Target, a peptidase C58 YopT-type domain-containing protein from Bradyrhizobium (possibly a single domain of it): MEEAGLEPAGEEKRFAFGKSSNVKSMVNEINEDGSNHLLSLYFAEGGAHTVATSASNGTTTLFDPNYGEFTVRSDPDQMASLLQSLANRYRNPNGQHLSTITTQRMQ

Starting nanobody (VHH): EVQLQASGGGLVQAGGSLRLSCAASGSSGMVYLMAWYRQSPGKERELVAKSFFKRTKYADSVKGRFTISNDAAKNTVDLQMNSLKPEDTAVYYCNARVYKPRGYSSVNEDVWGQGTQVTVSS

A model of the two together, with the target as the first chain:
Amino acid sequence: MEEAGLEPAGEEKRFAFGKSSNVKSMVNEINEDGSNHLLSLYFAEGGAHTVATSASNGTTTLFDPNYGEFTVRSDPDQMASLLQSLANRYRNPNGQHLSTITTQRMQ
Amino acid sequence: EVQLQASGGGLVQAGGSLRLSCAASGSSGMVYLMAWYRQSPGKERELVAKSFFKRTKYADSVKGRFTISNDAAKNTVDLQMNSLKPEDTAVYYCNARVYKPRGYSSVNEDVWGQGTQVTVSS
């Protein structure tokens, strides 16, 4: 009913990045049609960075304020690959190693 | 802390246009939603428009006349107001929702800018 009233809904969920079962569970949630999430990327060296995702009509878009917008099919393999590509962008220039992702559903 | 600076108000004749701008500054968290509200004398503050990512919502009274847009590179949100009516006279407020990741206890904050007066004369 309320469409643009995007508020945090429910508790944050925590996923260890680098465990395939955790990544699979996380991307299935992110790819749920009609869903919106804030993803917080926690690095082993410390610090956190937040990106946004929106899934609609079989595609999922991720917005990273640092690197822009990326759209993939709402397919677990494609979404996992996108997240790995994003992790590589943080690792290669700055040596930041993505350790944990938390998800916050927006509704 | 995130801080909001609004600008662009003023006096305009009915039928005219104004563009309001709101800039968010500060490095504490992610601004994920920006909005414009307005308040006329003797009335409660009402939503005019809001923007999250690629989604926008407008109050019925301004649809087709006002356009909200954001610029992620400048961390700004603008409100283009066309075909202004005397009824649009109000103080306009910029609003932002800020998400601060903190693991299990992440925080959402509601931040308001100072109002800017828009006056539409007949």

The site spans several target strands and neighboring loops. It offers hydrophobic side chains (L6, L38, F63, P65), small or polar ones (N36, T50, A52, S54) and acidic ones (E7, E12, E69), and all three CDRs of the starting nanobody reach it. Residues are numbered sequentially along each chain, not by an antibody scheme, and belong to the nanobody unless assigned to the target. All structures and binding outcomes are computed, and none is measured in the lab.

Design 1 makes the change F53L in CDR2, where the phenylalanine rests against target S54, T61, F63 and E69. Predicted binding is about the same, and the starting sequence remains the running best. Leucine keeps target S54 and F63 and trades T61 and E69 for A52 and T53, suggesting that an aliphatic side chain can stand in for the ring.

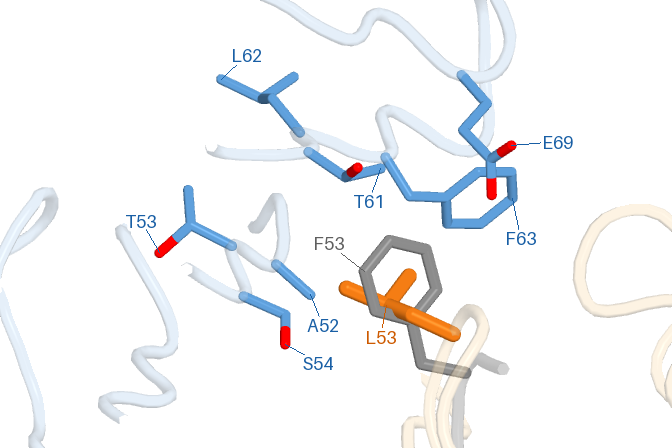
F53L near target A52, S54, T61 and F63, with the old side chain in gray, the new one in orange and target residues in blue. Each close-up shows one of several predicted models, with close polar atoms joined by dashes; the description keeps to bonds found in a majority of the models.

Design 2 carries P101H, replacing a CDR3 proline that touches target A48. The calculation has no clear preference, and the change is not kept. Histidine hydrogen-bonds to target S40 and T50 and lies against Y42 and A48, but the backbone hydrogen bonds from R102 and G103 to target Y42 disappear. The new bonds may simply offset the lost ones.

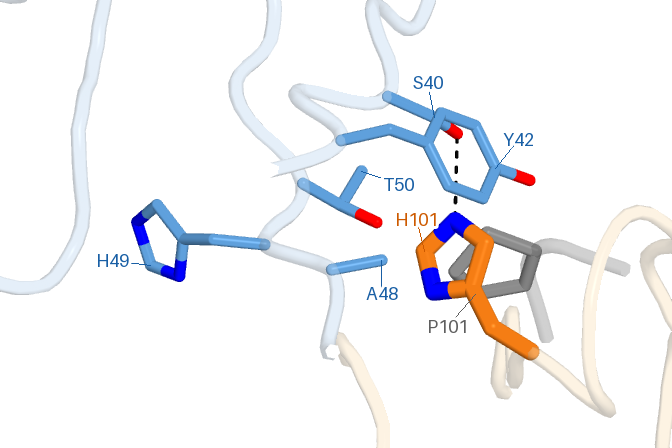
P101H with target S40, Y42, A48 and T50.

Design 3 puts methionine at the same position beside target A48 (P101M). The result is a predicted loss. No reliable binding geometry emerges, so contacts cannot explain it. Methionine lacks both the backbone restraint of proline and the hydrogen-bonding ring of histidine, which may leave the loop poorly anchored.

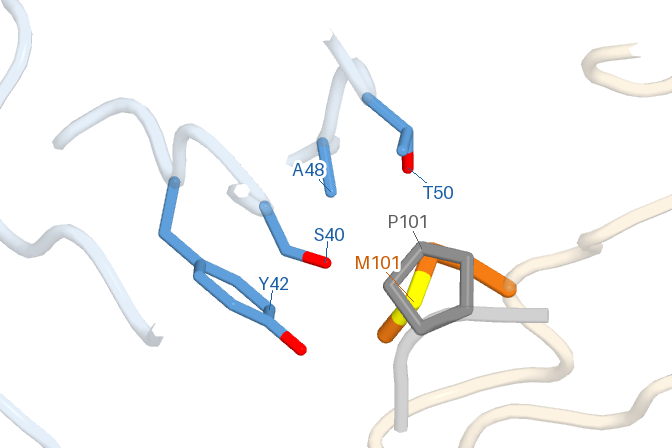
P101M beside target S40, Y42, A48 and T50.

In design 4, P101Y exchanges the proline next to target A48 for tyrosine. This is strongly disfavored by the calculation, and the nanobody's placement is uncertain. Tyrosine can form hydrogen bonds, but it is longer than histidine and may not fit the same space.

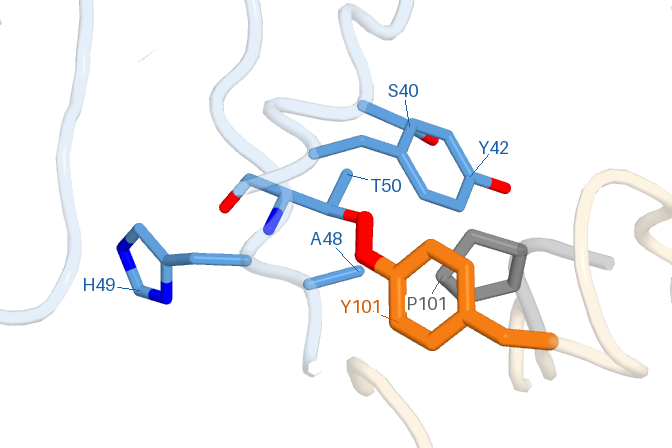
P101Y with target S40, Y42, A48, H49 and T50.

Design 5 tests P101V, a compact, branched replacement for the proline that meets target A48. It is predicted to impair binding. Valine touches target Y42 instead, while the R102 backbone bond to that residue and the salt bridge from K54 to target E69 are lost. A similar size is apparently not enough to preserve the loop's arrangement.

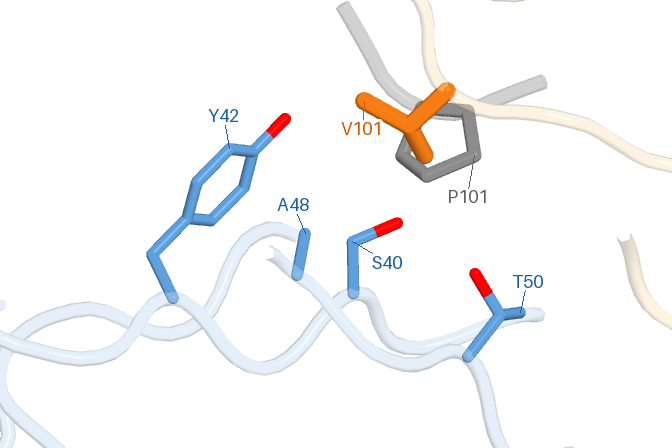
P101V near target S40, Y42, A48 and T50.

Design 6 turns to CDR2 with F52M, where the phenylalanine contacts target L6 and N36. The change is computed to be neutral and is not carried forward. Methionine retains target L6 but not N36, and F53 loses touch with target E69. Hydrophobic contact with the leucine may be the main contribution of position 52 in this pose.

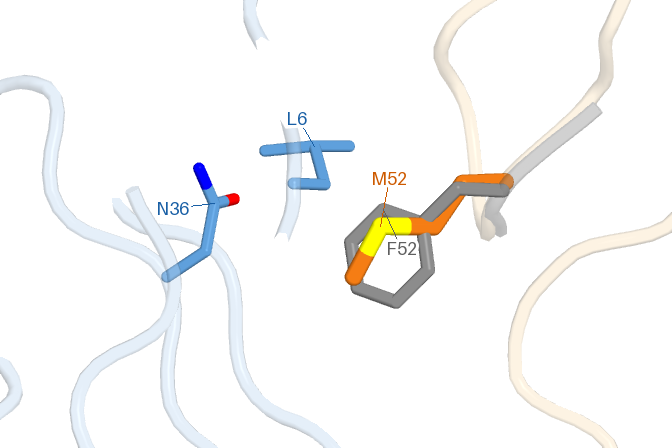
F52M with target L6 and N36.

Design 7 combines M30A/Y32L/K54Y/N108F. In CDR1, M30 lies against target T50 and P65, and Y32 against target L38 and M106. K54 forms the salt bridge to target E69, and N108 in CDR3 touches target P8. The combination is computed to be unfavorable and yields no dependable model of the complex. Smaller CDR1 side chains and the missing charge pair are plausible causes, but no single change can be blamed.

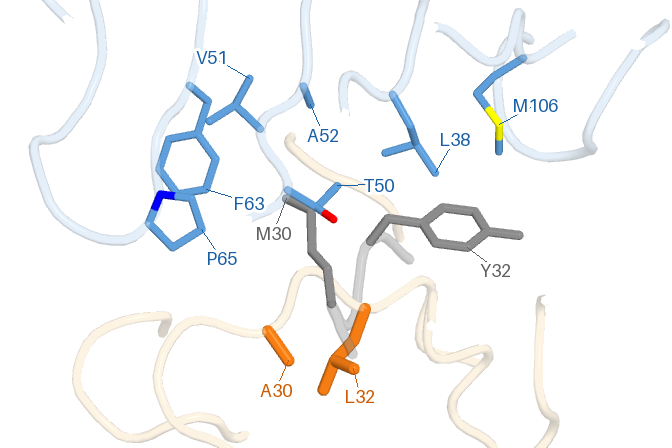
Y32L and M30A with target L38, T50, P65 and M106.

Design 8 introduces P101T at the proline adjoining target A48. The calculation disfavors it and leaves the binding mode unresolved. Threonine is shaped like valine, and its hydroxyl may be too close to the backbone to reach the partners that histidine finds. Taken together, the variants suggest that proline helps shape the loop and that only histidine, among those tried, compensates for its removal.

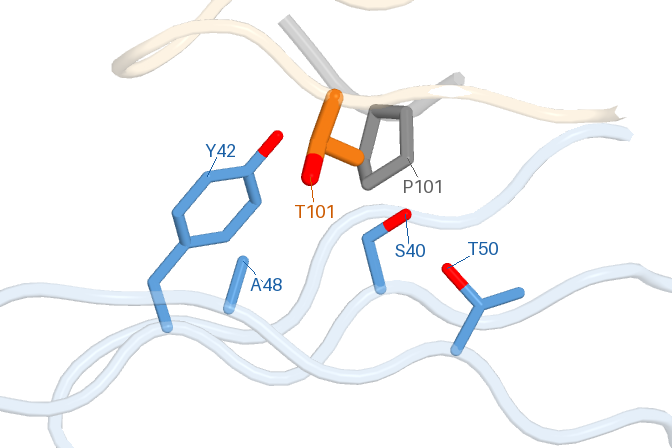
P101T beside target S40, Y42, A48 and T50.

Design 9 carries Y99E in CDR3. The tyrosine hydrogen-bonds to target E12 and contacts target L38, T50 and Q104. A large predicted loss follows, with no trustworthy pose. Glutamate gives up the ring and would bring a negative charge close to target E12, so repulsion is a reasonable inference.

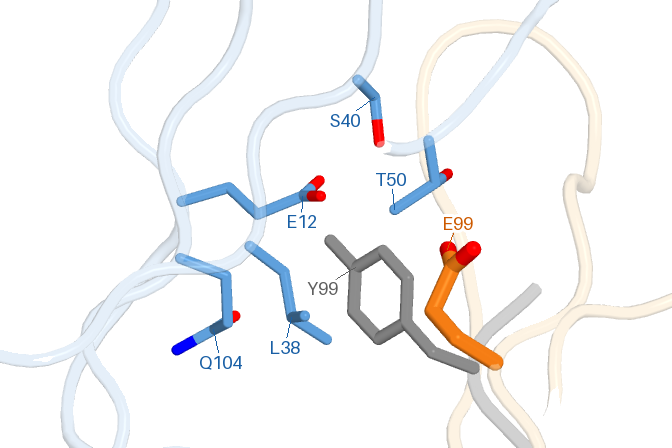
Y99E laid onto the earlier design's pose, with target E12, L38, T50 and Q104.

Design 10 makes the change R55W in CDR2, where arginine leans on target N36. Tryptophan is predicted to impair binding. The complex is too uncertain for contacts to be assigned, although a bulky, rigid ring may be hard to accommodate beside the polar asparagine.

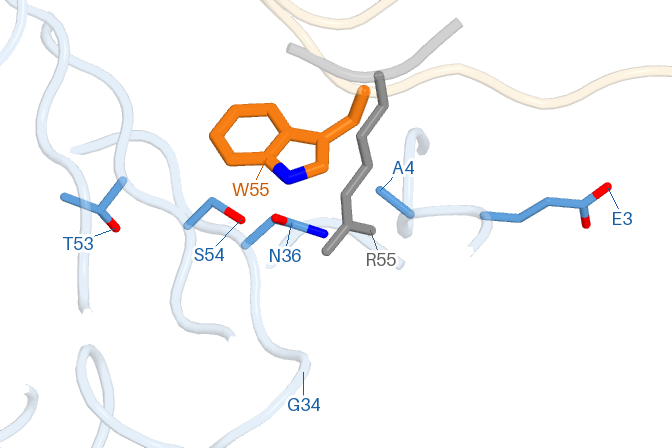
R55W near target A4, G34, N36 and S54.

Design 11 combines Y32S/F52W/R102W/G103K. Y32 touches target L38 and M106, F52 touches target L6 and N36, and R102 and G103 both bond to target Y42 through their backbones. The set is computed to be strongly unfavorable, and the nanobody finds no well-defined position. Loss of the tyrosine ring, crowding by tryptophan or loss of glycine's flexibility could each contribute, but their effects cannot be separated.

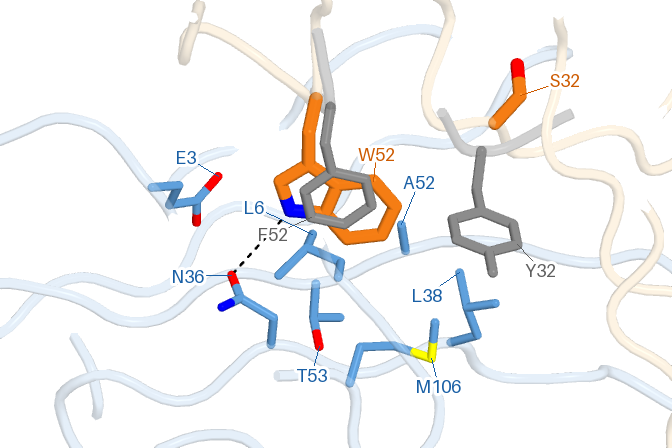
F52W and Y32S with target L6, N36, L38 and M106.

In design 12, N108G removes the CDR3 side chain that meets target P8. The outcome is a predicted loss. Glycine makes no consistent contact with the target, Y99 leaves target T50, and S106 loses its hydrogen bond to target E12. Y32 now reaches target P8 and R55 bonds to the backbone of target A4, but these additions apparently do not make up for what may be a looser CDR3.

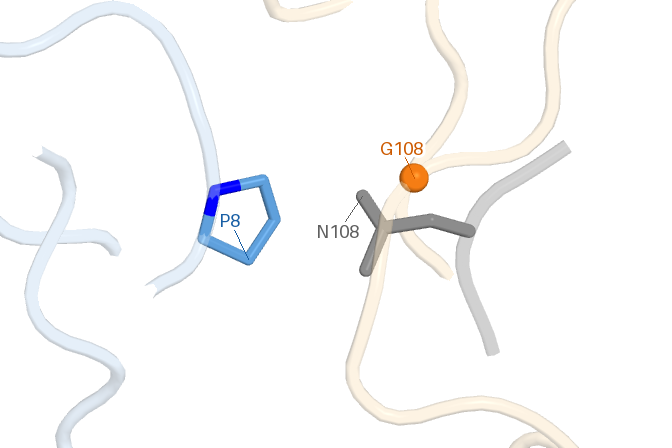
N108G next to target P8.

Design 13 carries M30F, replacing the CDR1 methionine that lies against target T50 and P65. It is predicted to improve binding and becomes the running best. Phenylalanine keeps both contacts and extends to target L38 and A52. A broad, rigid ring probably covers this largely nonpolar patch more fully than a narrow, flexible methionine does.

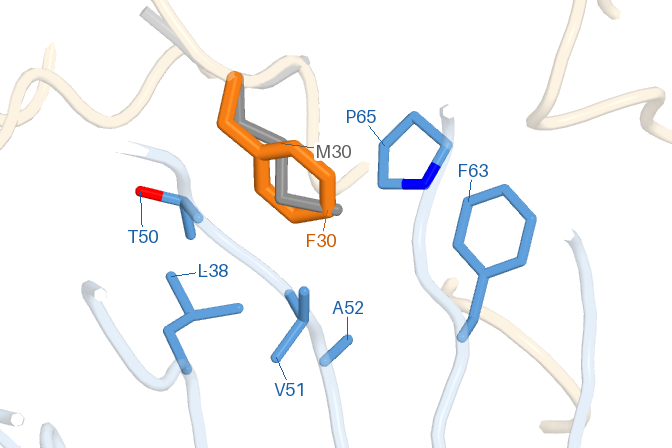
M30F with target L38, T50, A52 and P65.

Design 14 adds K54R to the M30F background, where the lysine pairs with target E69. Predicted binding is essentially unchanged, so lysine stays. Arginine preserves the salt bridge and lies along the glutamate, which suggests that either positive side chain serves here.

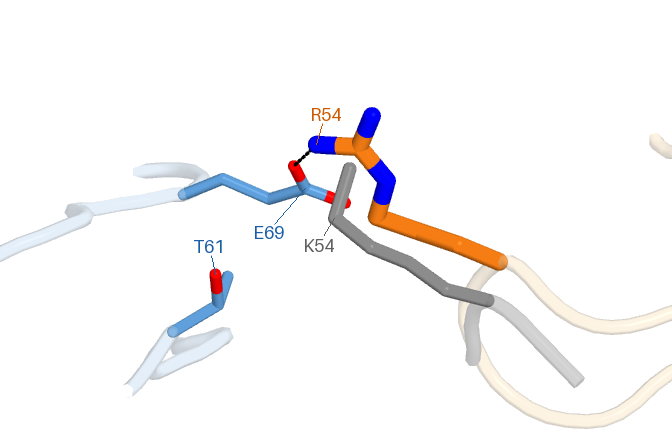
K54R with target T61 and E69.

Design 15 adds R55D/Y99K/Y104S/S106A to the same running best. In that model, R55 only grazes the target around N36, while Y99 contacts target L38, T50 and Q104. Y99 and S106 hydrogen-bond to target E12, and Y104 bonds to and rests against target R14. The combination is favored by the calculation and is carried forward whole.

The nanobody shifts on the target. D55 hydrogen-bonds to target N36 and touches L6, and K99 retains only target T50. S104 merely brushes target Y42, whose backbone hydrogen bond with G103 gives way to one with A106. F30 moves off target L38 and gains V51 and F63, and K50 bonds to the backbone of target G5. The gain may come from closer seating of CDR1 and CDR2, but it cannot be credited to any one change. The acceptance of lysine at position 99 does fit the idea that glutamate's charge, more than the missing ring, is the difficulty in design 9.

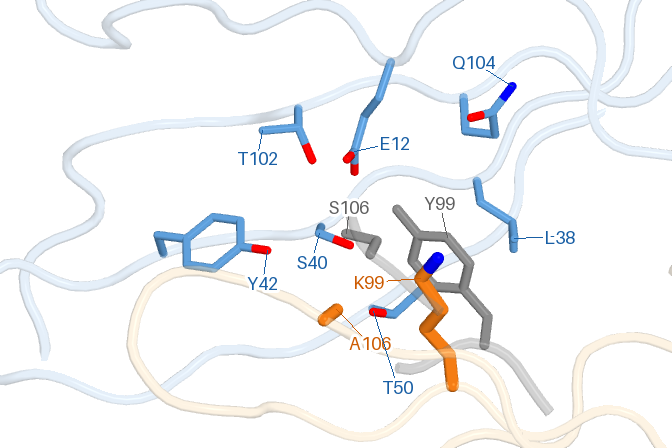
Y99K and S106A with target E12, L38, Y42 and T50.

Design 16 applies F53L to the new running best, in which the phenylalanine contacts target S54, T61, L62, F63 and E69. The change gives a predicted gain and is kept. Leucine sits against target A52, T53, S54, T61 and F63. K54 gains a backbone hydrogen bond to target S54 and a contact with T61, and D55 settles against target N36. The smaller side chain probably lets CDR2 lie closer to the strands in the shifted pose. Because the same change is neutral in design 1, its value evidently depends on the surrounding sequence.

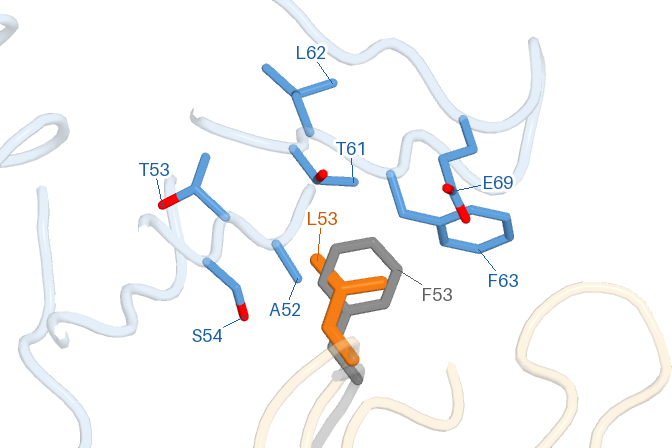
F53L with target A52, T53, S54, T61 and F63.

The overall best is design 16, M30F/F53L/R55D/Y99K/Y104S/S106A, which has a confidently modelled interface and a large predicted gain over the start.

Final sequence: EVQLQASGGGLVQAGGSLRLSCAASGSSGFVYLMAWYRQSPGKERELVAKSFLKDTKYADSVKGRFTISNDAAKNTVDLQMNSLKPEDTAVYYCNARVKKPRGSSAVNEDVWGQGTQVTVSS

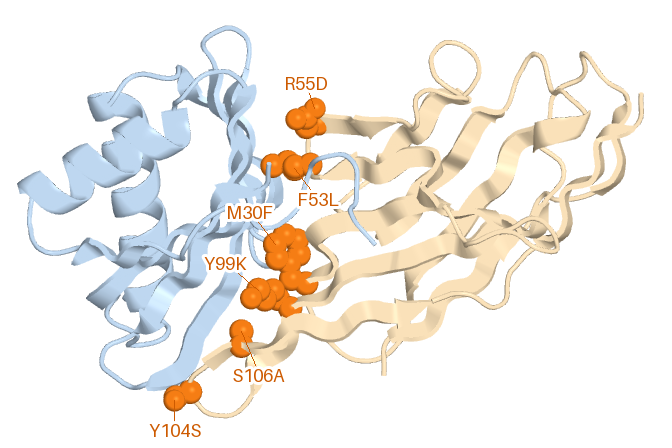
The whole final complex, with the target in pale blue, the nanobody in pale orange and the side chains that differ from the start as orange spheres.

For this target, the predictions favor a hydrophobic center supplied by CDR1 and CDR2. Position 30 does better with an aromatic ring over target T50, V51, A52, F63 and P65. Position 53 prefers leucine in the final pose, against target A52 to S54, T61 and F63. F52 covers target L6, N36, L38 and their neighbors, with methionine tolerated in the starting background. Y32 meets target L38, and framework A72 meets target F63.

Around this center, the models pair positive side chains with target glutamates: lysine or arginine at position 54 with E69, and K50 and R97 with E7. A short hydrogen-bonding residue at position 55 suits target N36, and K99 rests on target T50, although both are supported only as part of a combined change. Framework Y37, E44 and L47 add contacts with the target's N-terminal loop.

The calculations argue against glutamate at position 99, tryptophan at 55, glycine at 108, and methionine, tyrosine, valine or threonine in place of P101, all tested in the starting background. Both combinations that shrink Y32 are also disfavored, though that change is never isolated.